Designing a minibinder for a MarR family protein

The target is a MarR family protein with this sequence: MLINADDFEAVASGRFDTAFRRWVRPAAKAGGTLTTAAGVLAIDAVDVVALNAVTAEDLKRAGFQARSDLDAMLGNREGSLYRIRLRYLGEDPRAALRENAVLSEAEADTIAQTLARMDGTTPWVRRTLELIGSQPGHSAQELAKVLEVAPAKVKSNVRRLKALGLTESLSVGYRLSPRGKAWLDKPIASA

The starting design is a 64-residue minibinder: SITLEEVLNAPKIKKAVDESPEKREFIEILFKAFLNDKEPQVAIDEDFEKLWDEFERAAEELEQ

Modelled complex:
């Protein structure tokens, strides 16, 4: 399931709590989550509903002023009509990880082992983190020129580092998280 | 440079987008963000996170 930025903001602010989708088969589950850098939504319920059973309240909860607006959004899509109840959970849990600059020896060792596996036979991780740290806000294309790899490779590599809480995406380019900076500033005992 | 058509025809992406108009919309958003060197602005589940991995793999291959 995909929610665009405007609808995410509407749910996060409490204006909407409902979405409608037409799916041939279920594409979301109650208890699932939707994640973006701006935060996390819970999927509280996923119900199949008849189009003629959609109430004026359901329309308002989904941000539609009229049923014709819902009909236009659904278009000629095939499948069942799903009504999805959404709730803002808060910030992305990876946001808390990125802000945690206090690394225990065990955490530092776990990160080092993970980064060593990512490096493979041609180390790239430390050089990439150092470049992002010295060139904050530089685009993937600009970083790719220095790193001598394709821009898609830079984006893939940085997305893997972001999953570990070491980098943050800006509207253009990247910066080190507080955790990523703490990792780089840590003395290299075994390297 | 890569094209949207080349990405949509990558085997694993084509299978996913043929089954889901929403997944096709997602690939189009990723491609636009890729061309403009920007972060995509969408909330997604784990299934779409895996499709994002496939997009990055396809884009990397096509840039070679």
């Amino acid at each position: 399931m995909l929610i665009n930025a405007d609808d995410f903001e509407a749910v996060a602010s409490g204006r909407f709590d409902t979405a409608f989708r037409r799916w041939v088969r279920p594409a979301a589950k109650a208890g699932g989550t939707l994640t973006t850098a701006a935060g996390v939504l819970a999927i509280d319920a996923v119900d199949v509903v008849a189009l003629n059973a959609v109430t004026a309240e359901d329309l308002k909860r989904a941000g539609f002023q009229a049923r014709s607006d819902l009909d236009a959004m659904l278009g000629n899509r095939e499948g069942s009509l799903y009504r999805i109840r959404l709730r803002y959970l808060g910030e992305d849990p990876r946001a808390a990880l990125r802000e945690n600059a206090v690394l225990s020896e065990a955490e530092a060792d776990t990160i080092a082992q993970t980064l060593a596996r990512m490096d493979g036979t041609t180390p790239w991780v430390r050089r990439t983190l150092e470049l992002i740290g010295s060139q904050p806000g530089h685009s993937a294309q600009e970083l790719a020129k220095v790193l001598e790899v394709a821009p898609a490779k830079v984006k893939s590599n940085v997305r893997r580092l972001k999953a570990l809480g070491l980098t943050e995406s800006l509207s253009v380019g990247y910066r080190l998280s507080p955790r990523g900076k703490a990792w780089l500033d840590k003395p290299i005992a075994s390297a | 440079s890569i094209t949207l058509e080349e990405v949509l025809n990558a085997p694993k992406i084509k299978k996913a987008v043929d089954e889901s108009p929403e997944k096709r919309e997602f690939i189009e958003i990723l491609f636009k963000a890729f061309l403009n060197d920007k972060e995509p602005q969408v909330a997604i589940d784990e299934d779409f996170e895996k499709l994002w991995d496939e997009f990055e793999r396809a884009a990397e291959e096509l840039e070679q």

The binder's third helix lies against the target's N-terminus, where binder E22 and F26 meet target L2. The following loop reaches target S139 and S169, then pairs its backbone with target I3 and T35. The fourth helix presents acidic side chains to target K153 and R159.

All structures here are modeled, so every effect on binding is a prediction, not a measurement. Each variant mutates the best binder so far, called the reference.

1. For E25M in helix 3, A43Y in the loop and W52D in helix 4, the predicted change in binding is a decrease. M25 packs on target R77, and D52 replaces packing on target R159 with a salt bridge. Y43 reaches target A5 and A38 but loses alanine's contact with L34. Neighboring backbone hydrogen bonds to target T35 and T36 disappear, suggesting that the ring displaces the loop.

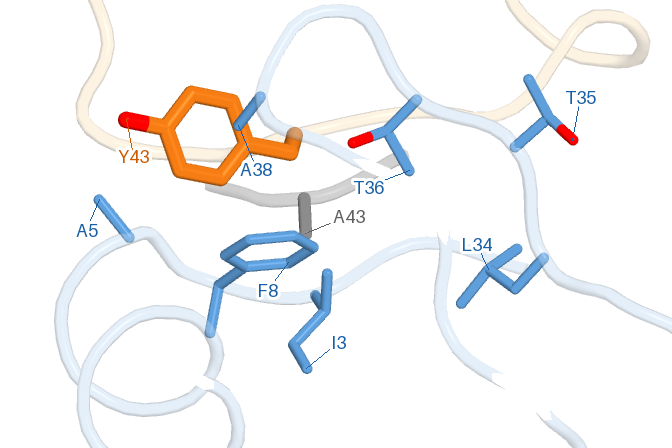
A43Y near target I3, F8, L34 and T36, with the old side chain gray, the new one orange and target residues blue. In every panel, a dashed line is a polar contact in that particular model; some don't hold up in repeat predictions, and the text doesn't count them.

2. Relative to the reference, D37G in the loop and D53E in helix 4 leave the predicted association about the same. Glycine gives up hydrogen bonds to target S139, A140 and Q141 and a salt bridge to K155. E53 loses aspartate's salt bridge to target R159. Apparently these contacts are dispensable here, and neither mutation is kept.

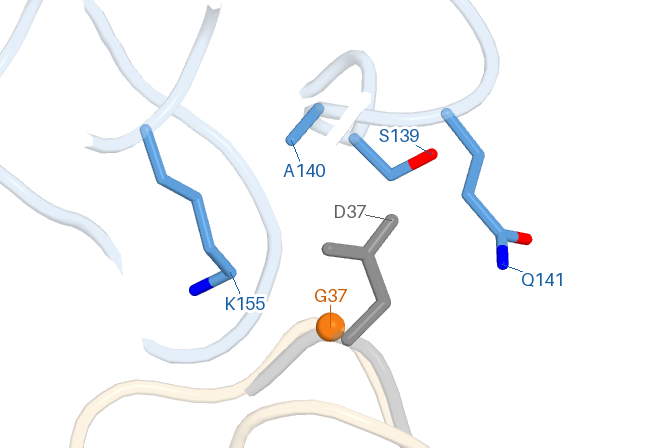
D37G with target S139, A140, Q141 and K155.

3. After P21A in helix 3 and D53E and A59R in helix 4, the predicted affinity is lower. Position 21 still only grazes target R77, E53 again lacks the R159 salt bridge, and R59 packs on target A152. Binder D37 loses hydrogen bonds and F34 leaves target K155. Since D53E was tolerated in variant 2, the other mutations are likelier causes.

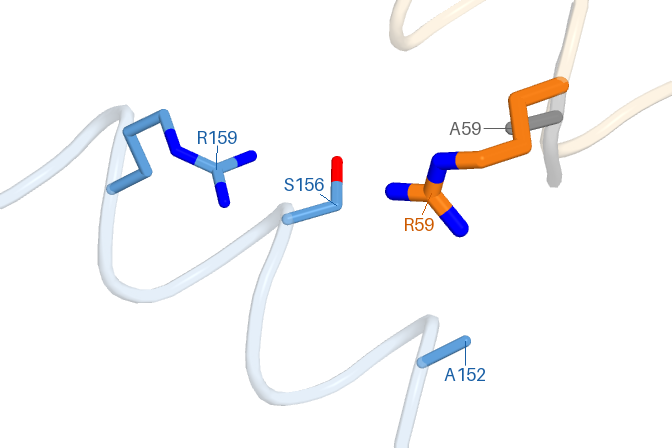
A59R with target A152, S156 and R159.

4. Given D37G, A43Y and A59I, the model expects greatly diminished binding. No reliable complex emerges, so the new contacts are unknown. D37G was tolerated earlier, which directs suspicion toward the enlarged alanines: A43 nestles against target F8, L34 and T36, while A59 skirts target A152.

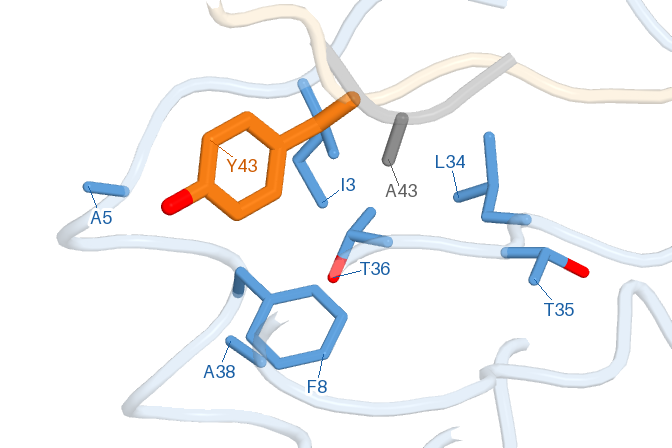
A43Y with target I3, A5, F8, L34 and T36.

5. According to the structural model, E22M, D37N and D53E sharply decrease binding. The binder cannot be placed with confidence. E22 normally forms a salt bridge with target R21 and hydrogen bonds with W23 and the L2 backbone, which methionine cannot reproduce. That is the likeliest cause, since positions 37 and 53 tolerated change in variant 2.

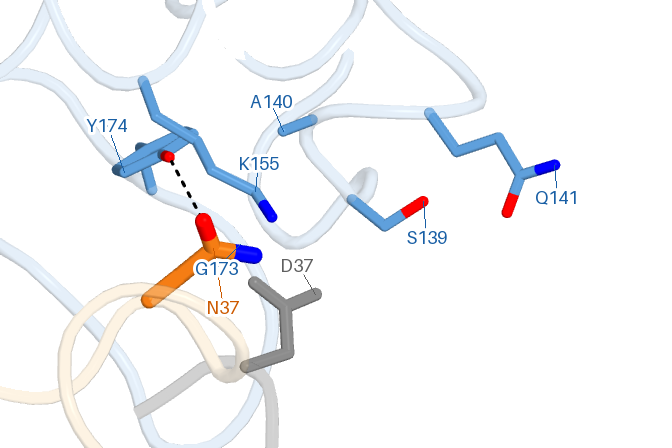
D37N with target S139, A140, Q141 and K155.

6. For V42T in the loop and D53T and E60D in helix 4, the predicted change in binding is an increase. T42 still packs on target L2 but loses its backbone hydrogen bond to T36. T53 and D60 give up salt bridges to target R159 and K153, while binder F34 gains packing on target P151. These contacts do not readily explain the gain. This variant becomes the reference.

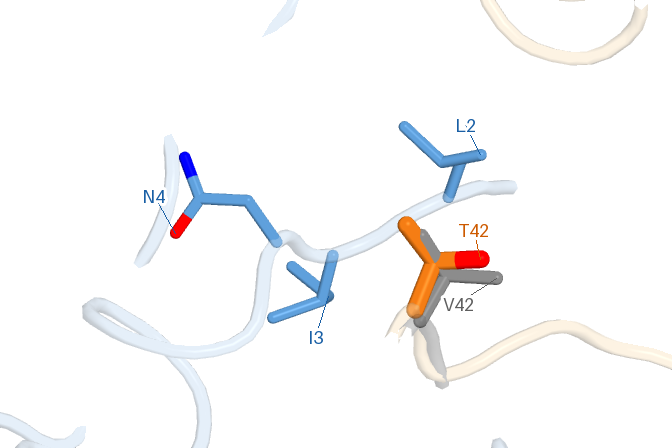
V42T with target L2, I3 and N4.

7. Relative to the reference, E22F, the loop mutation I44S and E56Y in helix 4 greatly weaken the predicted association. No dependable pose results. The aromatic rings remove the charges that paired with target R21 and R159, and serine offers little to replace isoleucine's packing on target L2. Any of these could contribute.

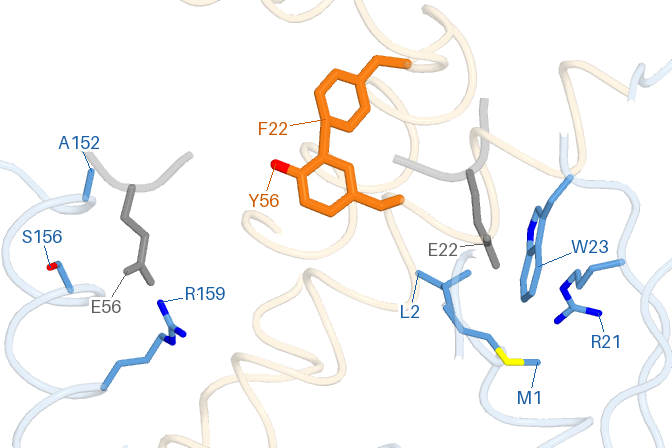
E22F and E56Y overlaid on the reference pose, with target L2, R21, W23 and R159.

8. After I29Y in helix 3 and A59G, the predicted affinity is lower. I29 only brushed target L2, and tyrosine makes no lasting contact. G59, like alanine, grazes target A152. Binder E25 gains a salt bridge to target R77, but E22 and T42 lose packing on target M1 and L2, respectively. Tyrosine may disturb this region, or glycine may destabilize helix 4.

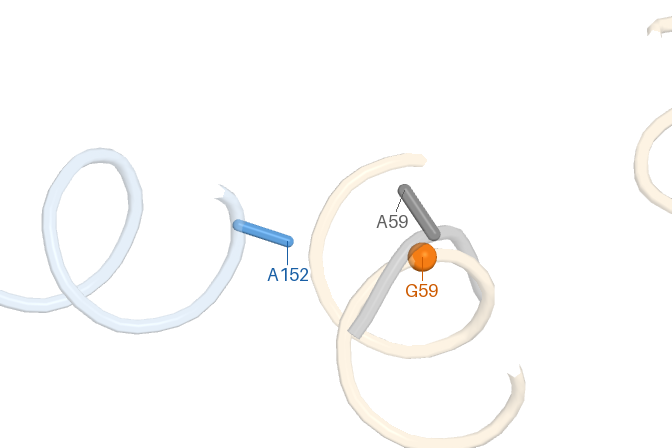
A59G with target A152.

9. Given T42V, E56D and A59V, the model expects diminished binding. V42 still packs on target L2, D56 keeps the R159 salt bridge but loses packing there, and V59 now packs on target A152. Binder F34 leaves target P151, and E49 loses its salt bridge to R159. The shorter acid and branched valine may seat helix 4 less well.

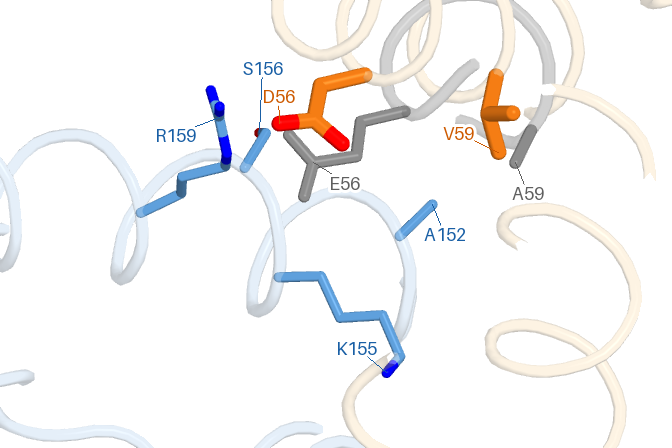
E56D and A59V with target A152, K155, S156 and R159.

10. According to the structural model, E22N and F48W in helix 4 strongly decrease binding. The resulting complex is too uncertain to interpret. Both original residues pack on target M1 and L2. Asparagine is too short and uncharged to mimic glutamate beside target R21, and tryptophan may crowd the N-terminus.

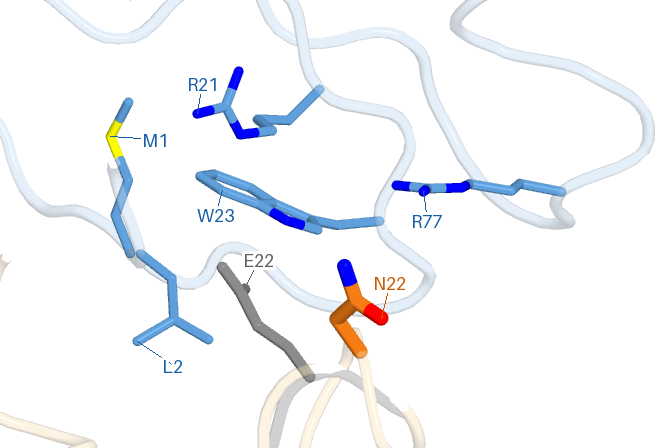
E22N with target M1, L2, R21 and W23.

11. For T42V, F55Y in helix 4 and D60E, the predicted change in binding is a large increase. V42 keeps its packing on target L2. The longer E60 regains the K153 salt bridge and A152 packing and adds a hydrogen bond to target S156. Neither residue at position 55 steadily contacts the target, so any effect of tyrosine is probably indirect. This becomes the reference. With positions 42 and 60 restored, it differs from the start only by D53T and F55Y, implicating one or both in the overall gain.

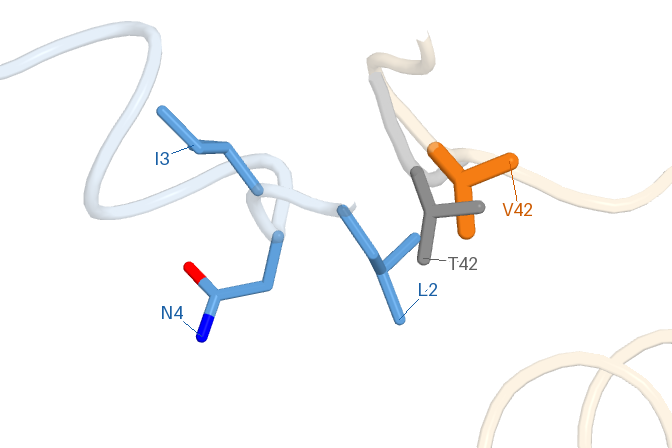
T42V with target L2, I3 and N4.

12. Relative to the reference, the loop mutations E39I, Q41S and D45W greatly weaken the predicted association. The model finds no convincing arrangement. Q41 had little contact, but E39 formed a salt bridge with target K155 and hydrogen bonds with S169 and Y174, while D45 bonded to the target M1 backbone. Hydrophobic replacements probably suit these polar partners poorly.

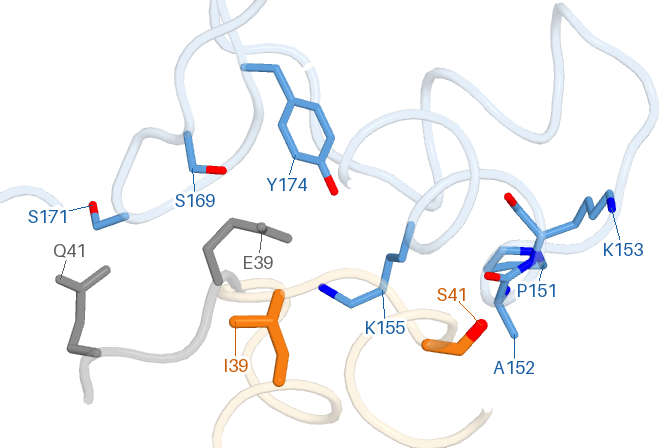
E39I and Q41S overlaid on the reference pose, with target K155, S169, S171 and Y174.

13. After E22R and L35M in helix 3 and E63D in helix 4, the predicted affinity is much lower. Again, no pose is trustworthy. L35 was only marginally in contact with target Q141, and shortening E63 may cost its hydrogen bond to the target A152 backbone. The clearest suspect is R22, which would face a like charge on target R21.

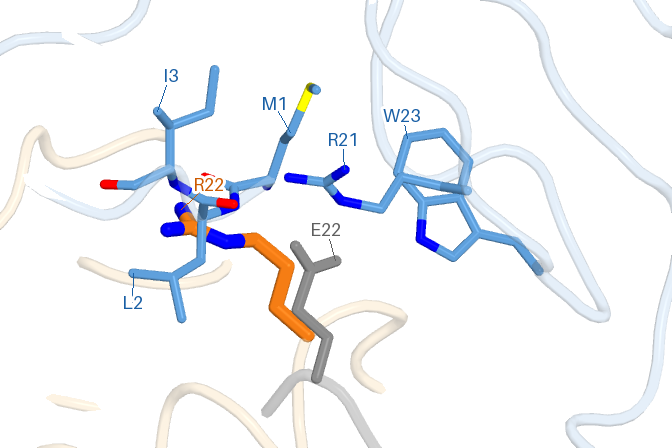
E22R overlaid on the reference pose, with target M1, L2, R21 and W23.

14. Given E25S and the loop mutations K38Y and E39S, the model expects greatly diminished binding. S25 loses target L2 and the R77 salt bridge, and Y38 loses packing on target V172. S39 keeps backbone pairing with target S171 and bonds to the L170 backbone, but loses K155, S169 and Y174. Backbone contacts alone seem insufficient here.

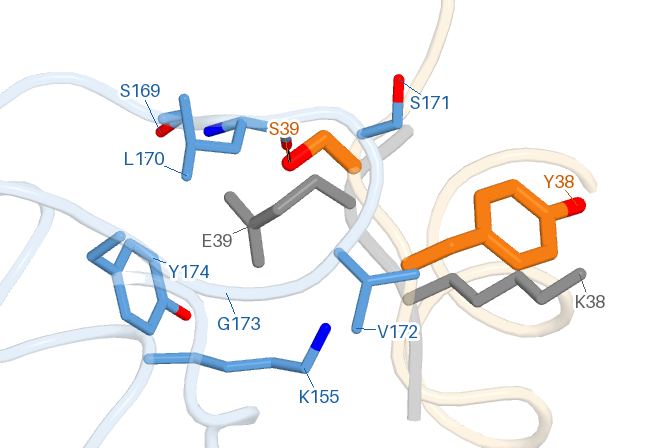
E39S and K38Y with target K155, S169, S171, V172 and Y174.

15. According to the structural model, V42S and E60V increase binding. S42 retains only light contact around target L2, and binder I44 also loses its packing there. V60 still packs on target A152 and K153 without glutamate's salt bridge or hydrogen bond. Compact nonpolar packing may suffice at position 60, though the contacts leave the gain unexplained. Both mutations enter the reference.

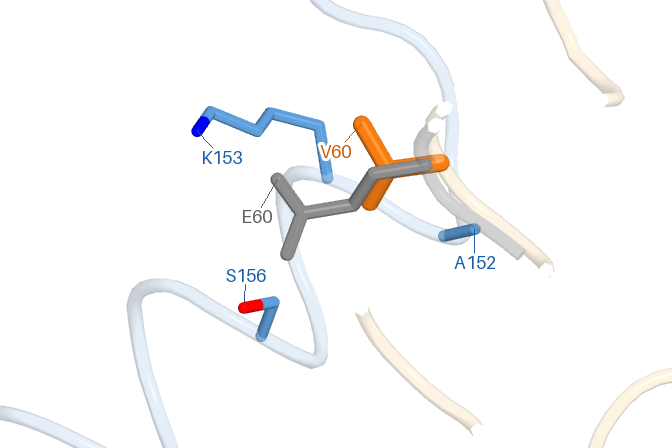
E60V with target A152, K153 and S156.

16. For I29G and A43W, the predicted change in binding is a large decrease. G29 loses its faint contact with target L2. W43 adds packing on target I3 and A5 and a hydrogen bond to T36, but leaves L34, as tyrosine did. Meanwhile, binder E22 loses its salt bridge to target R21. The large ring may shift the binder, or glycine may loosen helix 3.

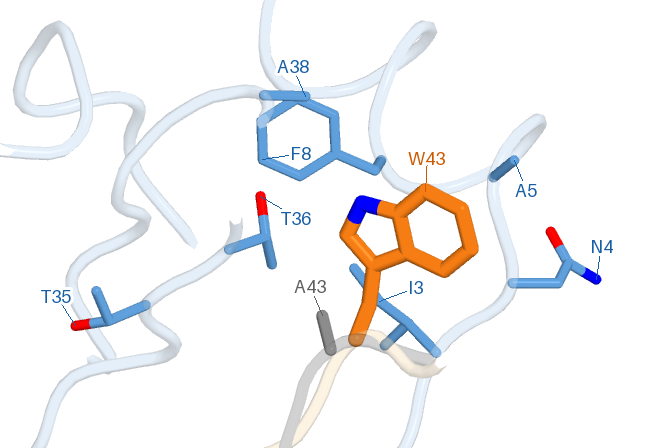
A43W with target I3, A5, F8 and T36.

17. Relative to the reference, D37Q, T53W and V60I greatly weaken the predicted association. Q37 keeps the hydrogen bond to target S139 but loses those to the A140 and Q141 backbone. W53 trades a hydrogen bond to target R159 for packing on R159 and R160, and binder E49 and E56 lose contacts with R159. I60 packs as valine did. Crowding around R159 is a plausible explanation.

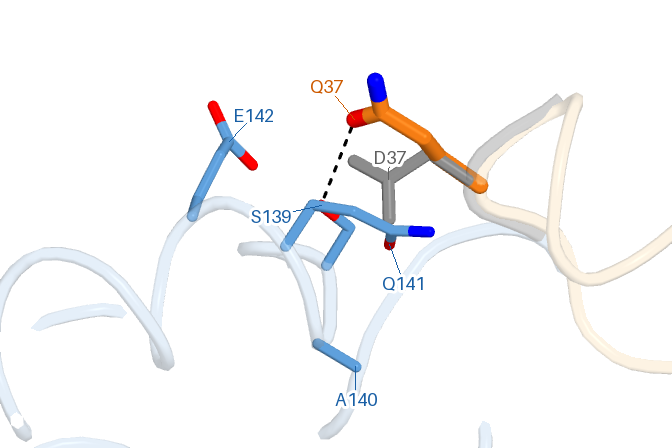
D37Q with target S139, A140, Q141 and E142.

The best design is variant 15, which carries V42S, D53T, F55Y and E60V. Its interface is modeled confidently, and it is predicted to bind much better than the start.

Its sequence is: SITLEEVLNAPKIKKAVDESPEKREFIEILFKAFLNDKEPQSAIDEDFEKLWTEYERAAVELEQ

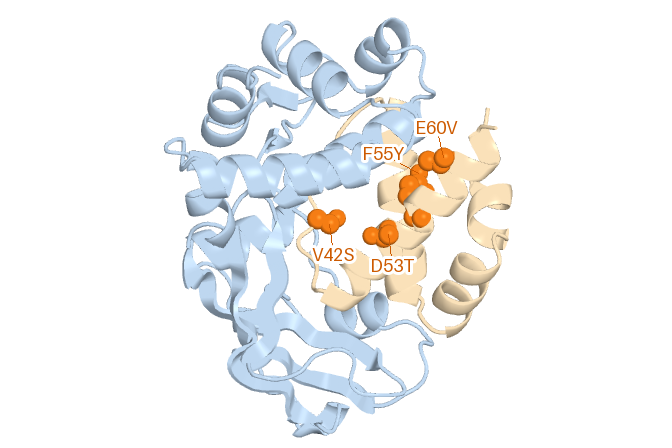
The final complex, with the target pale blue, the binder pale orange and side chains that differ from the start as orange spheres.

The predictions favor glutamate at binder position 22, facing target R21 and W23, and at 39, facing target K155, S169 and Y174. They favor a small A43 in a loop that pairs with the target backbone, with binder F26 and F48 covering target L2 and F34 against P151 and A152. Around target R159, the preferred binder keeps E49, W52 and E56 and adds a small, polar T53. It also carries Y55 away from the interface, while position 60 accepts valine and needs no charge.

The predictions argue against replacing binder E22, E39, I29 or A59, and against large rings at 43 or 53. Because mutations always came in groups, these preferences are inferences, best supported where a pattern recurs, as at positions 22 and 43.